The target was the Retrotransposon Copia-like N-terminal domain-containing protein of Ceratopteris richardii.

Target sequence: MANVDGMSQLTSDKLDKNNFHAWRFRMTNFLMGKGYWKYIEGENENALQLPERNRTADQVRAYEEWNQGARKIMYWLSVSIHDNMIGHIQDAKTPKEAWNSLVTLYETIATCRFRCGSGKAYHYLQRYS

Starting binder sequence: QSLGNFTPVEQIKIFMQMAREMAHSPEFQAAVAKIKEEDSEAAYFALLDKAGDENMEKLKAMQ

Modelled complex:
């Protein structure tokens, strides 16, 4: 089909260096719409802990709900990235850690291209290879 | 044997593996192809949401 470039920007496209900003925008909106953005920026950034003793039913329920949401976010990220990128998130303890690992990697690349311009990008690439 | 003693970290890793297996399946790829024909972002995320719920039920049944 003549629309291959147009289809590379569809929601089903996996994260890569060419679609990072579109992917970030769409995934952010999805997480916000599901009420999960608080795992990235908000009250759920840190893993809930259960006390070793004197647990209340409310504490156990909040702990399980936190972990269920965390599993869902990690699931959605896993579907949305290529297999060779799984290593960047597979050991994350929280969705925030996984999200930041991906965003920092691609945002650094985008920032370097923007700030360096074409003439100086060669020297920076030599330093990073 | 029951999987009832999985830690939260282990459950995340199991769930991530289920996601990878689903993403490679012909059924999922066919569903995505139909969604591209409809050009519906909402349908794609609804597919992911439903699949996540189904795989969560599979995880519970393994415990």
């Amino acid at each position: 089909m003549a629309n291959v470039d147009g289809m590379s920007q569809l929601t089903s496209d996996k994260l890569d260096k060419n679609n990072f900003h579109a992917w970030r925008f769409r995934m952010t909106n999805f997480l916000m719409g599901k009420g999960y953005w608080k795992y990235i920026e908000g009250e759920n950034e840190n893993a809930l802990q259960l006390p070793e003793r004197n647990r209340t039913a409310d504490q156990v329920r909040a702990y399980e709900e936190w972990n269920q949401g965390a599993r869902k976010i990690m699931y959605w990220l896993s579907v949305s990235i290529h297999d060779n990128m799984i290593g960047h998130i597979q050991d994350a303890k929280t969705p925030k850690e996984a999200w930041n690992s991906l965003v920092t990697l691609y945002e650094t690349i985008a920032t370097c291209r923007f700030r360096c311009g074409s003439g100086k990008a060669y020297h920076y690439l030599q330093r990073y290879s | 044997q029951s999987l009832g003693n999985f830690t939260p970290v282990e459950q995340i890793k199991i769930f991530m593996q289920m996601a990878r297996e689903m993403a490679h399946s012909p059924e999922f790829q066919a569903a995505v192809a139909k969604i591209k024909e409809e050009d519906s972002e909402a349908a794609y995320f609804a597919l992911l949401d439903k699949a996540g719920d189904e795989n969560m039920e599979k995880l519970k049944a393994m415990q």

Every structure and binding outcome here was predicted by modeling, not measured.

The first candidate carried K36L in the binder's second helix. After this substitution, the binder was predicted to bind far more loosely. The lysine had rested against target M7 and L10, whereas the leucine variant could not be placed reliably on the target. Leucine is shorter, branched and uncharged, but it would ordinarily suit such nonpolar neighbors, so the old contacts did not explain the loss. The starting design remained the incumbent.

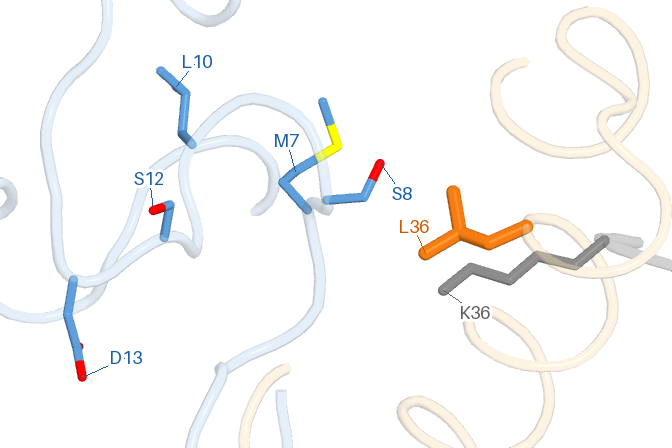
Binder K36L near target M7, S8 and L10, with the old side chain in gray, the new one in orange and target residues in blue. Only one of the repeated predictions is pictured each time, with dashes for its possible hydrogen bonds; some don't hold up in repeat predictions, and the text doesn't count them.

In the presence of Y44M, in the third helix, predicted binding appeared diminished. The tyrosine had lain against T11 and S12 in a target loop. Methionine found no lasting partner, and elsewhere binder M16 lost touch with target Q90. A broad, rigid ring may have covered this loop better than a flexible chain could. The substitution was dropped.

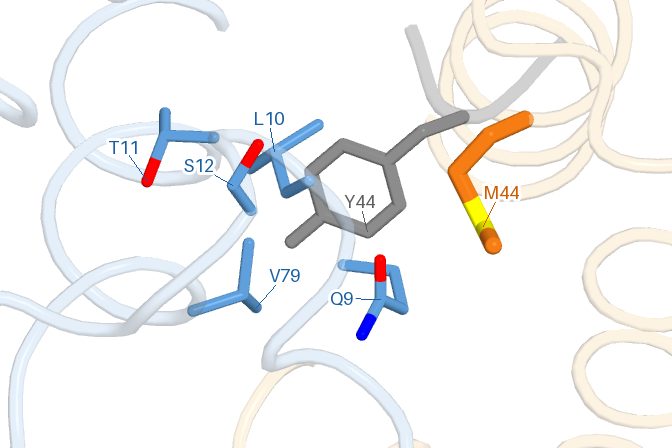
Binder Y44M beside target L10, T11 and S12.

The variant combining P8N and M22L in the first helix with F45V in the third showed a large loss in computed affinity. In the incumbent, binder P8 had touched target N67, binder M22 had met target Y75, and binder F45 had leaned on target F30. The candidate yielded no dependable model of the complex. With separate patches altered at once, no single substitution could be blamed, and none was kept.

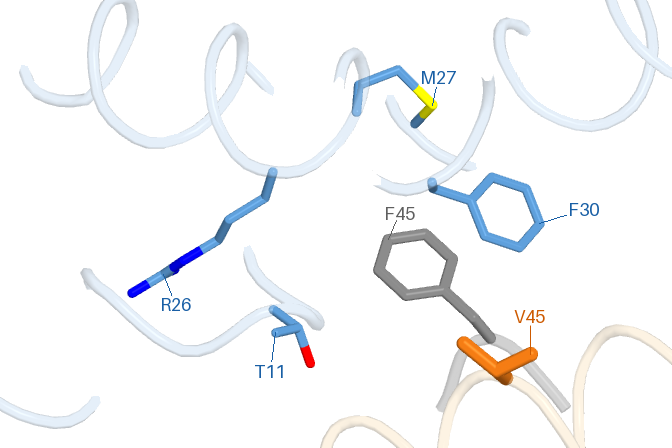
Binder F45V, with the variant laid onto the earlier design's pose, near target R26, M27 and F30.

When E41H was modeled in the third helix, the complex was destabilized. The glutamate had sat against target T11. Histidine instead formed a hydrogen bond to target D13 and touched target R26, while binder K36 picked up target Q9. These new contacts did not account for the loss, although removing a negative charge near the target's arginine may have contributed. The incumbent kept its glutamate.

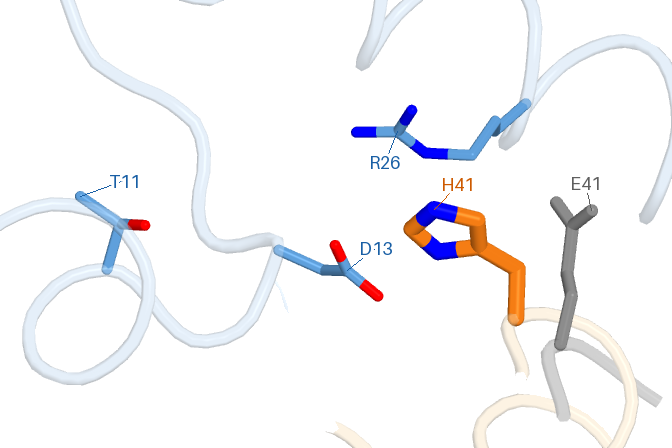
Binder E41H among target T11, D13 and R26.

After Y44I, the binder was expected to bind much more loosely. The tyrosine's contacts with target T11 and S12 gave way to a complex too uncertain to interpret, and the candidate was set aside. Since methionine had also fallen short here, hydrophobicity alone seemed insufficient. Isoleucine lacks the ring's reach and flat face, and its branching close to the backbone may have suited the helix less well still.

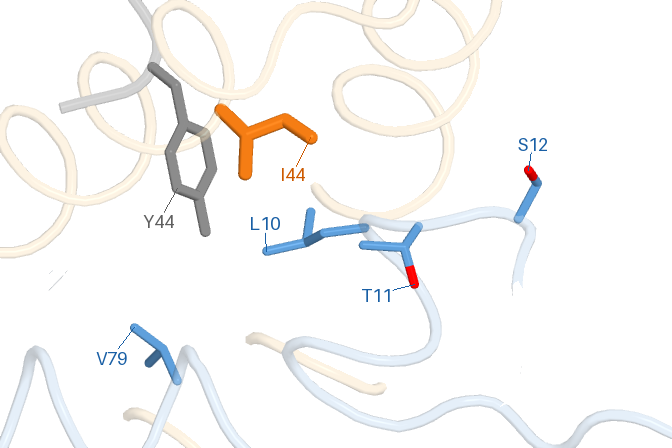
Binder Y44I with target L10, T11, S12 and V79.

With F45W present in the third helix, modeled binding appeared enhanced. Phenylalanine had reached only target F30. Tryptophan kept that partner and extended to target M27 and T11, while binder L59 gained a contact with target R71. The larger indole plausibly covered more of the nonpolar patch formed by the target's methionine and phenylalanine, at least in this binding arrangement. The candidate became the incumbent.

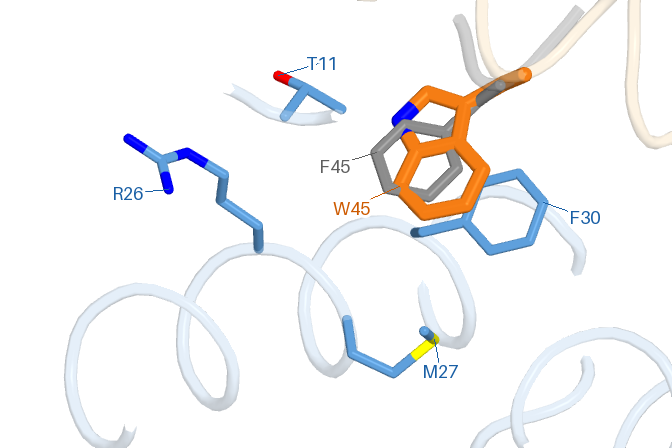
Binder F45W alongside target T11, M27 and F30.

The next variant joined S40D, in a loop, to G52A and M56L, in the third helix, and registered a gain in predicted affinity. Neither serine nor aspartate at position 40 held a steady contact with the target. Glycine 52 had only grazed target Y75, whereas alanine settled against target Y75 and W76. At position 56, methionine had spanned target Q68, R71 and K72, and leucine retained just Q68.

Elsewhere, binder R20 gained a salt bridge to target D83, binder M22 reached target V79, and binder E41 met target R26, while binder E41, Y44 and W45 all left target T11. Alanine's methyl group could have filled a small gap and steadied the helix, but its contribution was not isolated. All three substitutions passed into the new incumbent.

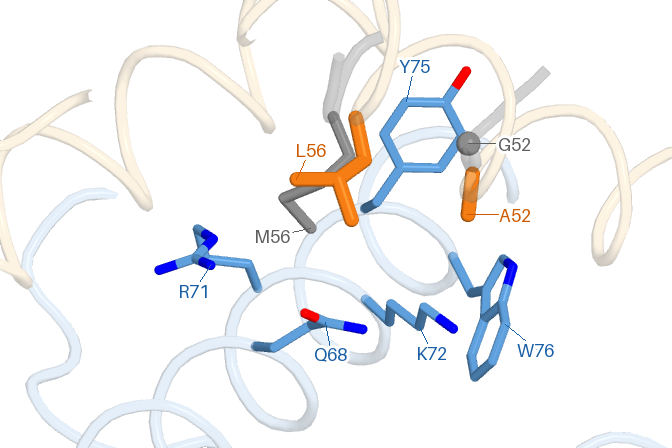
Binder M56L and G52A facing target Q68, K72, Y75 and W76.

When R20P in the first helix was modeled with E41D and D49N in the third, the complex was severely destabilized. Each original residue had formed a salt bridge: binder R20 with target D83, binder E41 with target R26, and binder D49 with target K34. No trustworthy bound arrangement emerged for the candidate. Proline removed a charge and tends to break helices, aspartate shortened an acidic side chain, and asparagine neutralized another. Any of these could have mattered, and all were discarded.

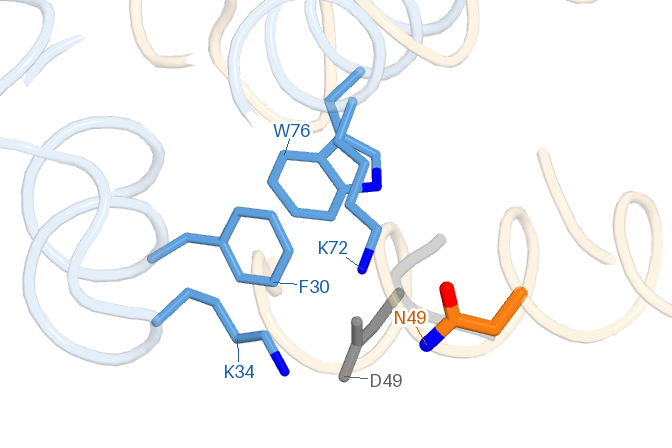
Binder D49N, with the variant superimposed on the earlier design's pose, near target F30, K34 and W76.

After P8I, R20M and M22I, all in the first helix, the binder was predicted to hold the target far more loosely. The proline had touched target N67, the arginine had paired with target D83 and lain along target I86, and the methionine had bridged target Y75 and V79. The new contacts could not be established. Both this candidate and the preceding one had removed binder R20, which made it a suspect, though neither changed it alone. The incumbent stood.

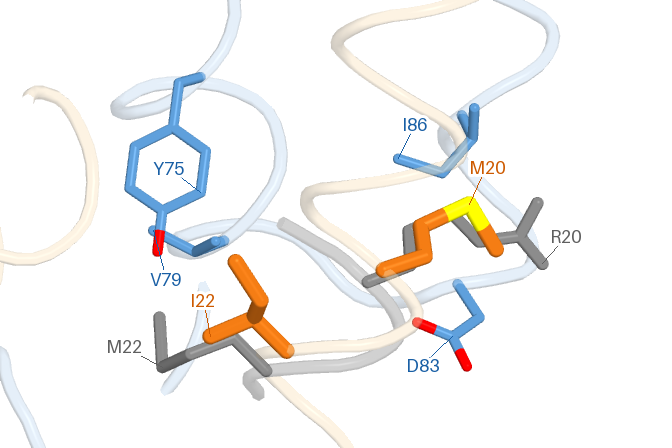
Binder R20M and M22I opposite target Y75, V79, D83 and I86.

In the presence of F15M, in the first helix, computed binding appeared stronger. In the incumbent, phenylalanine had contacted only target R71, but methionine lay against both R71 and Y75. Other binder residues also gained partners, with A19 meeting target S78, A52 meeting target K72 and L56 meeting target R71. A flexible chain in place of a rigid ring may have let the first and third helices sit more closely around this target helix. F15M was carried forward.

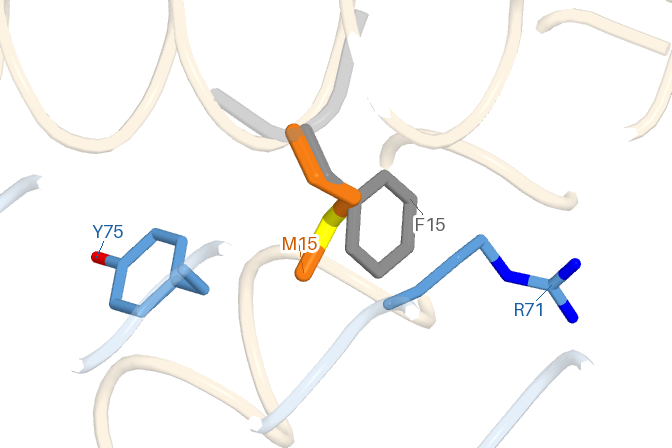
Binder F15M next to target R71 and Y75.

Variant H24K, also in the first helix, showed essentially no change in predicted affinity. The histidine's hydrogen bond to target D83 became a salt bridge from lysine to the same residue. The added attraction may have been offset by the cost of restraining and partly desolvating a long, charged side chain. Histidine stayed in the incumbent.

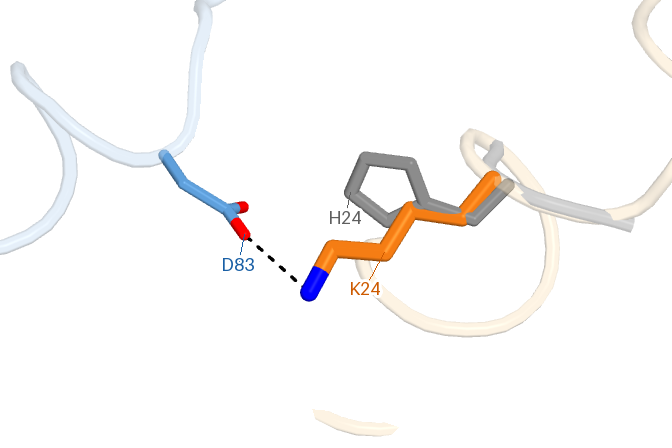
Binder H24K with target D83.

When A19G was modeled in the first helix, the stability of the complex was little affected. Alanine had nestled against target Y75 and S78, while glycine only brushed these and target V79. In possible compensation, a hydrogen bond involving the backbone appeared between binder M16 and target S78, and binder A23 reached target V79. The substitution was not adopted.

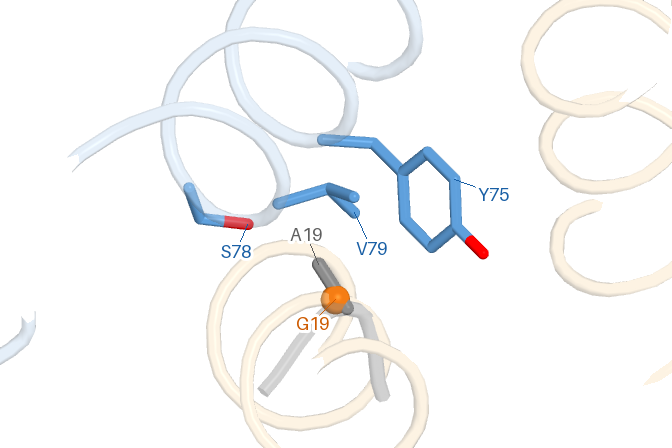
Binder A19G near target Y75, S78 and V79.

After Q11Y in the first helix, together with Y44M and A51W in the third, much looser binding was predicted. The glutamine had hydrogen-bonded to target R71 and lain against it, the tyrosine had touched target L10, and the alanine had met target Y75. The candidate's position on the target was unresolved. Y44M had already been unfavorable alone, and the new aromatic rings may have added crowding along the target helix, but these effects could not be separated. The incumbent was retained.

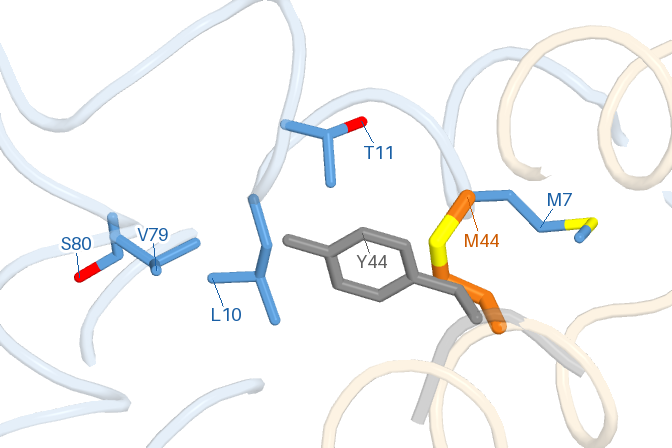
Binder Y44M amid target M7, L10, T11 and V79.

With K36R in the second helix, predicted binding appeared unaffected. The lysine, which by now formed a hydrogen bond to target T11, gave way to an arginine resting against target M7 and T11. One long, basic side chain seemed to serve about as well as the other beside this loop, even without the hydrogen bond. Lysine remained.

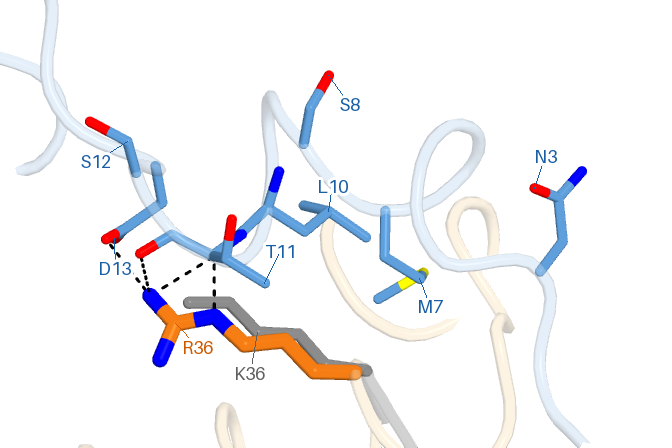
Binder K36R beside target M7, S8, L10 and T11.

Variant L59V, in the third helix, left computed affinity about where it was. The leucine had only skimmed target R71 in the incumbent, and the shorter valine made no persistent contact. The position apparently lay at the rim of the interface, where there was little to lose. The incumbent was unchanged.

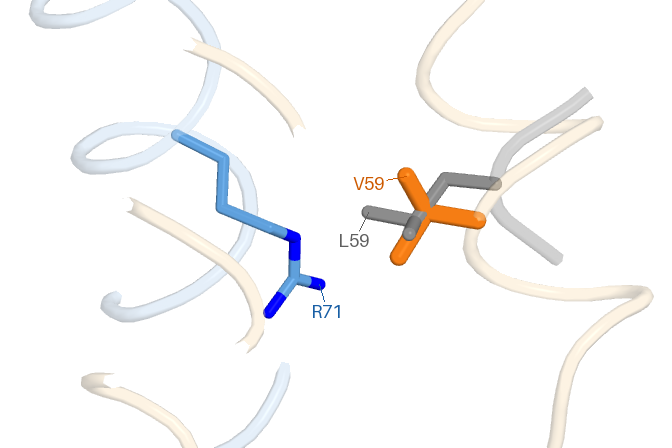
Binder L59V and target R71.

When K36R was modeled together with A51L and A52G, the complex was about as stable as before. Arginine 36 formed a hydrogen bond to target S8 in place of lysine's bond to target T11. Leucine 51 touched target Y75, as alanine had, while glycine 52 kept only faint contact with target K72, Y75 and W76. In the first helix, binder P8, I12 and M22 lost their respective contacts with target N67, R71 and Y75. The thinner packing did not explain the even result, which could have concealed opposing effects. None of these substitutions was kept.

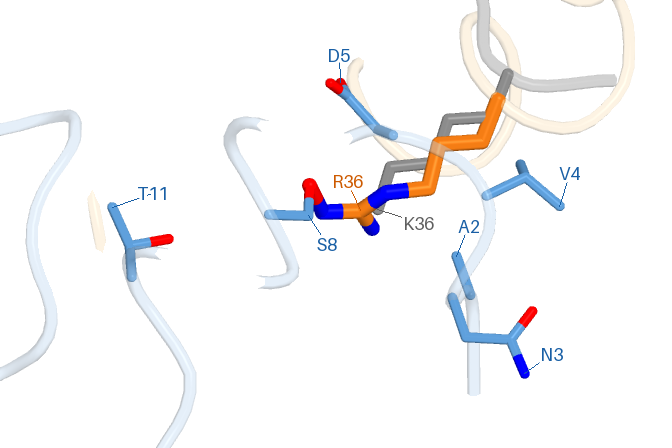
Binder K36R near target N3, D5, S8 and T11.

After W45V, the binder was expected to bind much as before. Tryptophan had covered target R26, M27 and F30, and valine held only F30. However, the binder shifted on the target, bringing its Y44 onto target R26 and F30 and its A23 onto target V79, while its M22 left target Y75 and its L48 left target V79. The neighboring tyrosine may thus have taken over part of the indole's role. Tryptophan was retained, although its earlier advantage over phenylalanine had not made it indispensable.

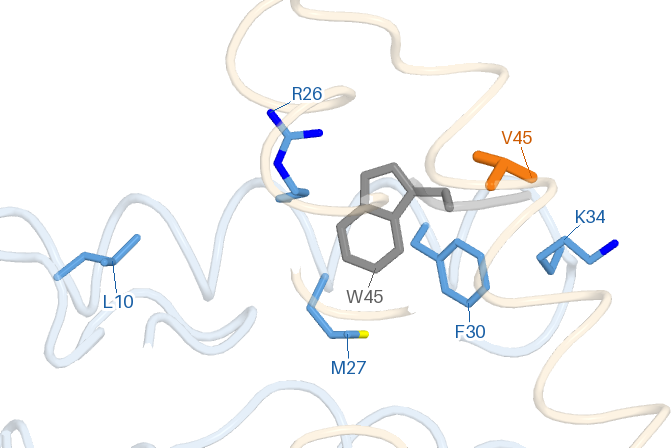
Binder W45V facing target R26, M27 and F30.

In the presence of K36I, modeled binding appeared essentially unaltered. Isoleucine gave up lysine's hydrogen bond to target T11 and made only glancing contact with target M7 and T11. Neither the charge nor that bond therefore seemed necessary in this incumbent, which stayed in place. The contrast with K36L in the starting design might have reflected side-chain shape or the intervening substitutions, but the contacts did not settle the matter.

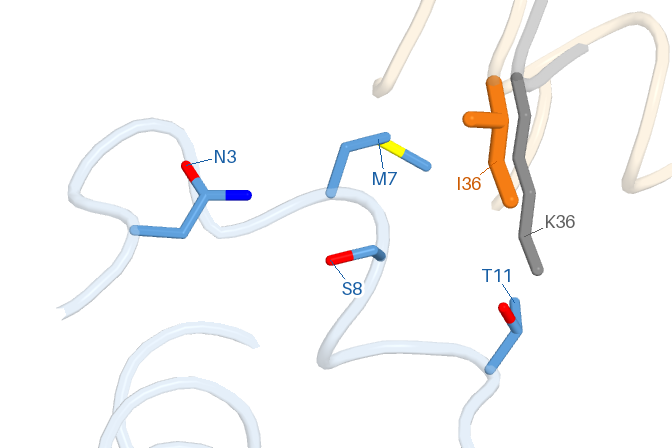
Binder K36I alongside target M7, S8 and T11.

Variant M22E, in the first helix, brought no appreciable change in predicted affinity. Methionine's packing against target Y75 and V79 was replaced by a hydrogen bond from glutamate to Y75, while binder N55 lost its own hydrogen bond to that tyrosine. Binder R20 came to rest on target S78 and gained hydrogen bonds to the backbone of target S78 and I81. The gains and losses apparently balanced, and methionine was kept.

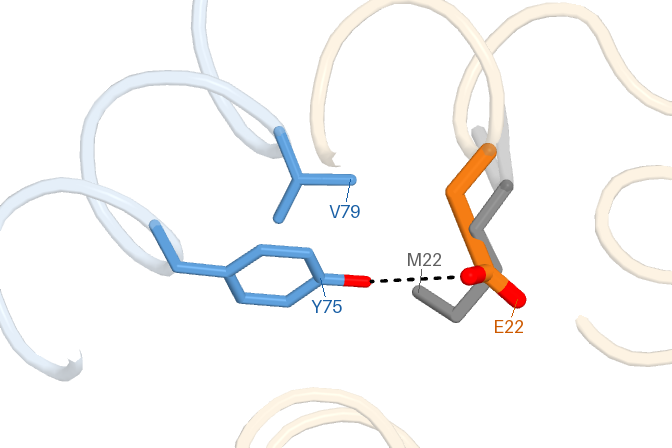
Binder M22E with target Y75 and V79.

The best design overall was the incumbent established by F15M, which also carried S40D, F45W, G52A and M56L. It was predicted to bind far better than the starting design, and its interface was modeled with confidence.

Final binder sequence: QSLGNFTPVEQIKIMMQMAREMAHSPEFQAAVAKIKEEDDEAAYWALLDKAADENLEKLKAMQ

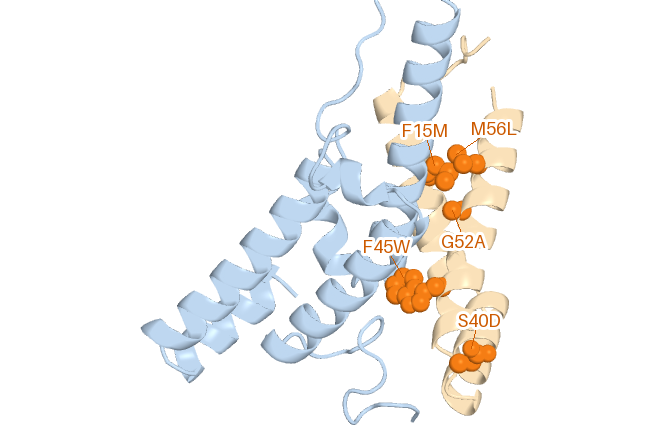
The whole final complex, with the target in pale blue, the binder in pale orange and the side chains that differ from the start as orange spheres.

Taken together, the predictions favored a binder whose first and third helices fitted closely around the target helix bearing R71, M74, Y75, W76 and V79. Binder I12, M15, M16 and L48 supplied nonpolar packing there, joined by F28 from the second helix, and flexible methionine was preferred to phenylalanine at position 15. Binder A52 and L56 lined the same surface, though they were favored only as a group with D40. On the target patch around M27 and F30, tryptophan at binder position 45 was preferred to phenylalanine, with valine tolerated in a later design that shifted its pose. At binder position 44, beside the target loop, tyrosine outperformed both aliphatic replacements.

Around this core, the favored design matched charges, pairing binder K13, E41, D49 and D53 with target D91, R26, K34 and K72, respectively. Binder Q11, H24 and N55 offered hydrogen bonds to target R71, D83 and Y75. Binder positions 19, 22, 24, 36 and 59 accepted certain single substitutions in the best design without predicted benefit. The predictions argued against methionine or isoleucine at binder position 44, histidine at 41 and, at least in the starting design, leucine at 36. Less certainly, because the evidence came only from combined substitutions, they discouraged replacing binder R20, neutralizing binder D49, or placing large aromatic rings at binder positions 11 and 51.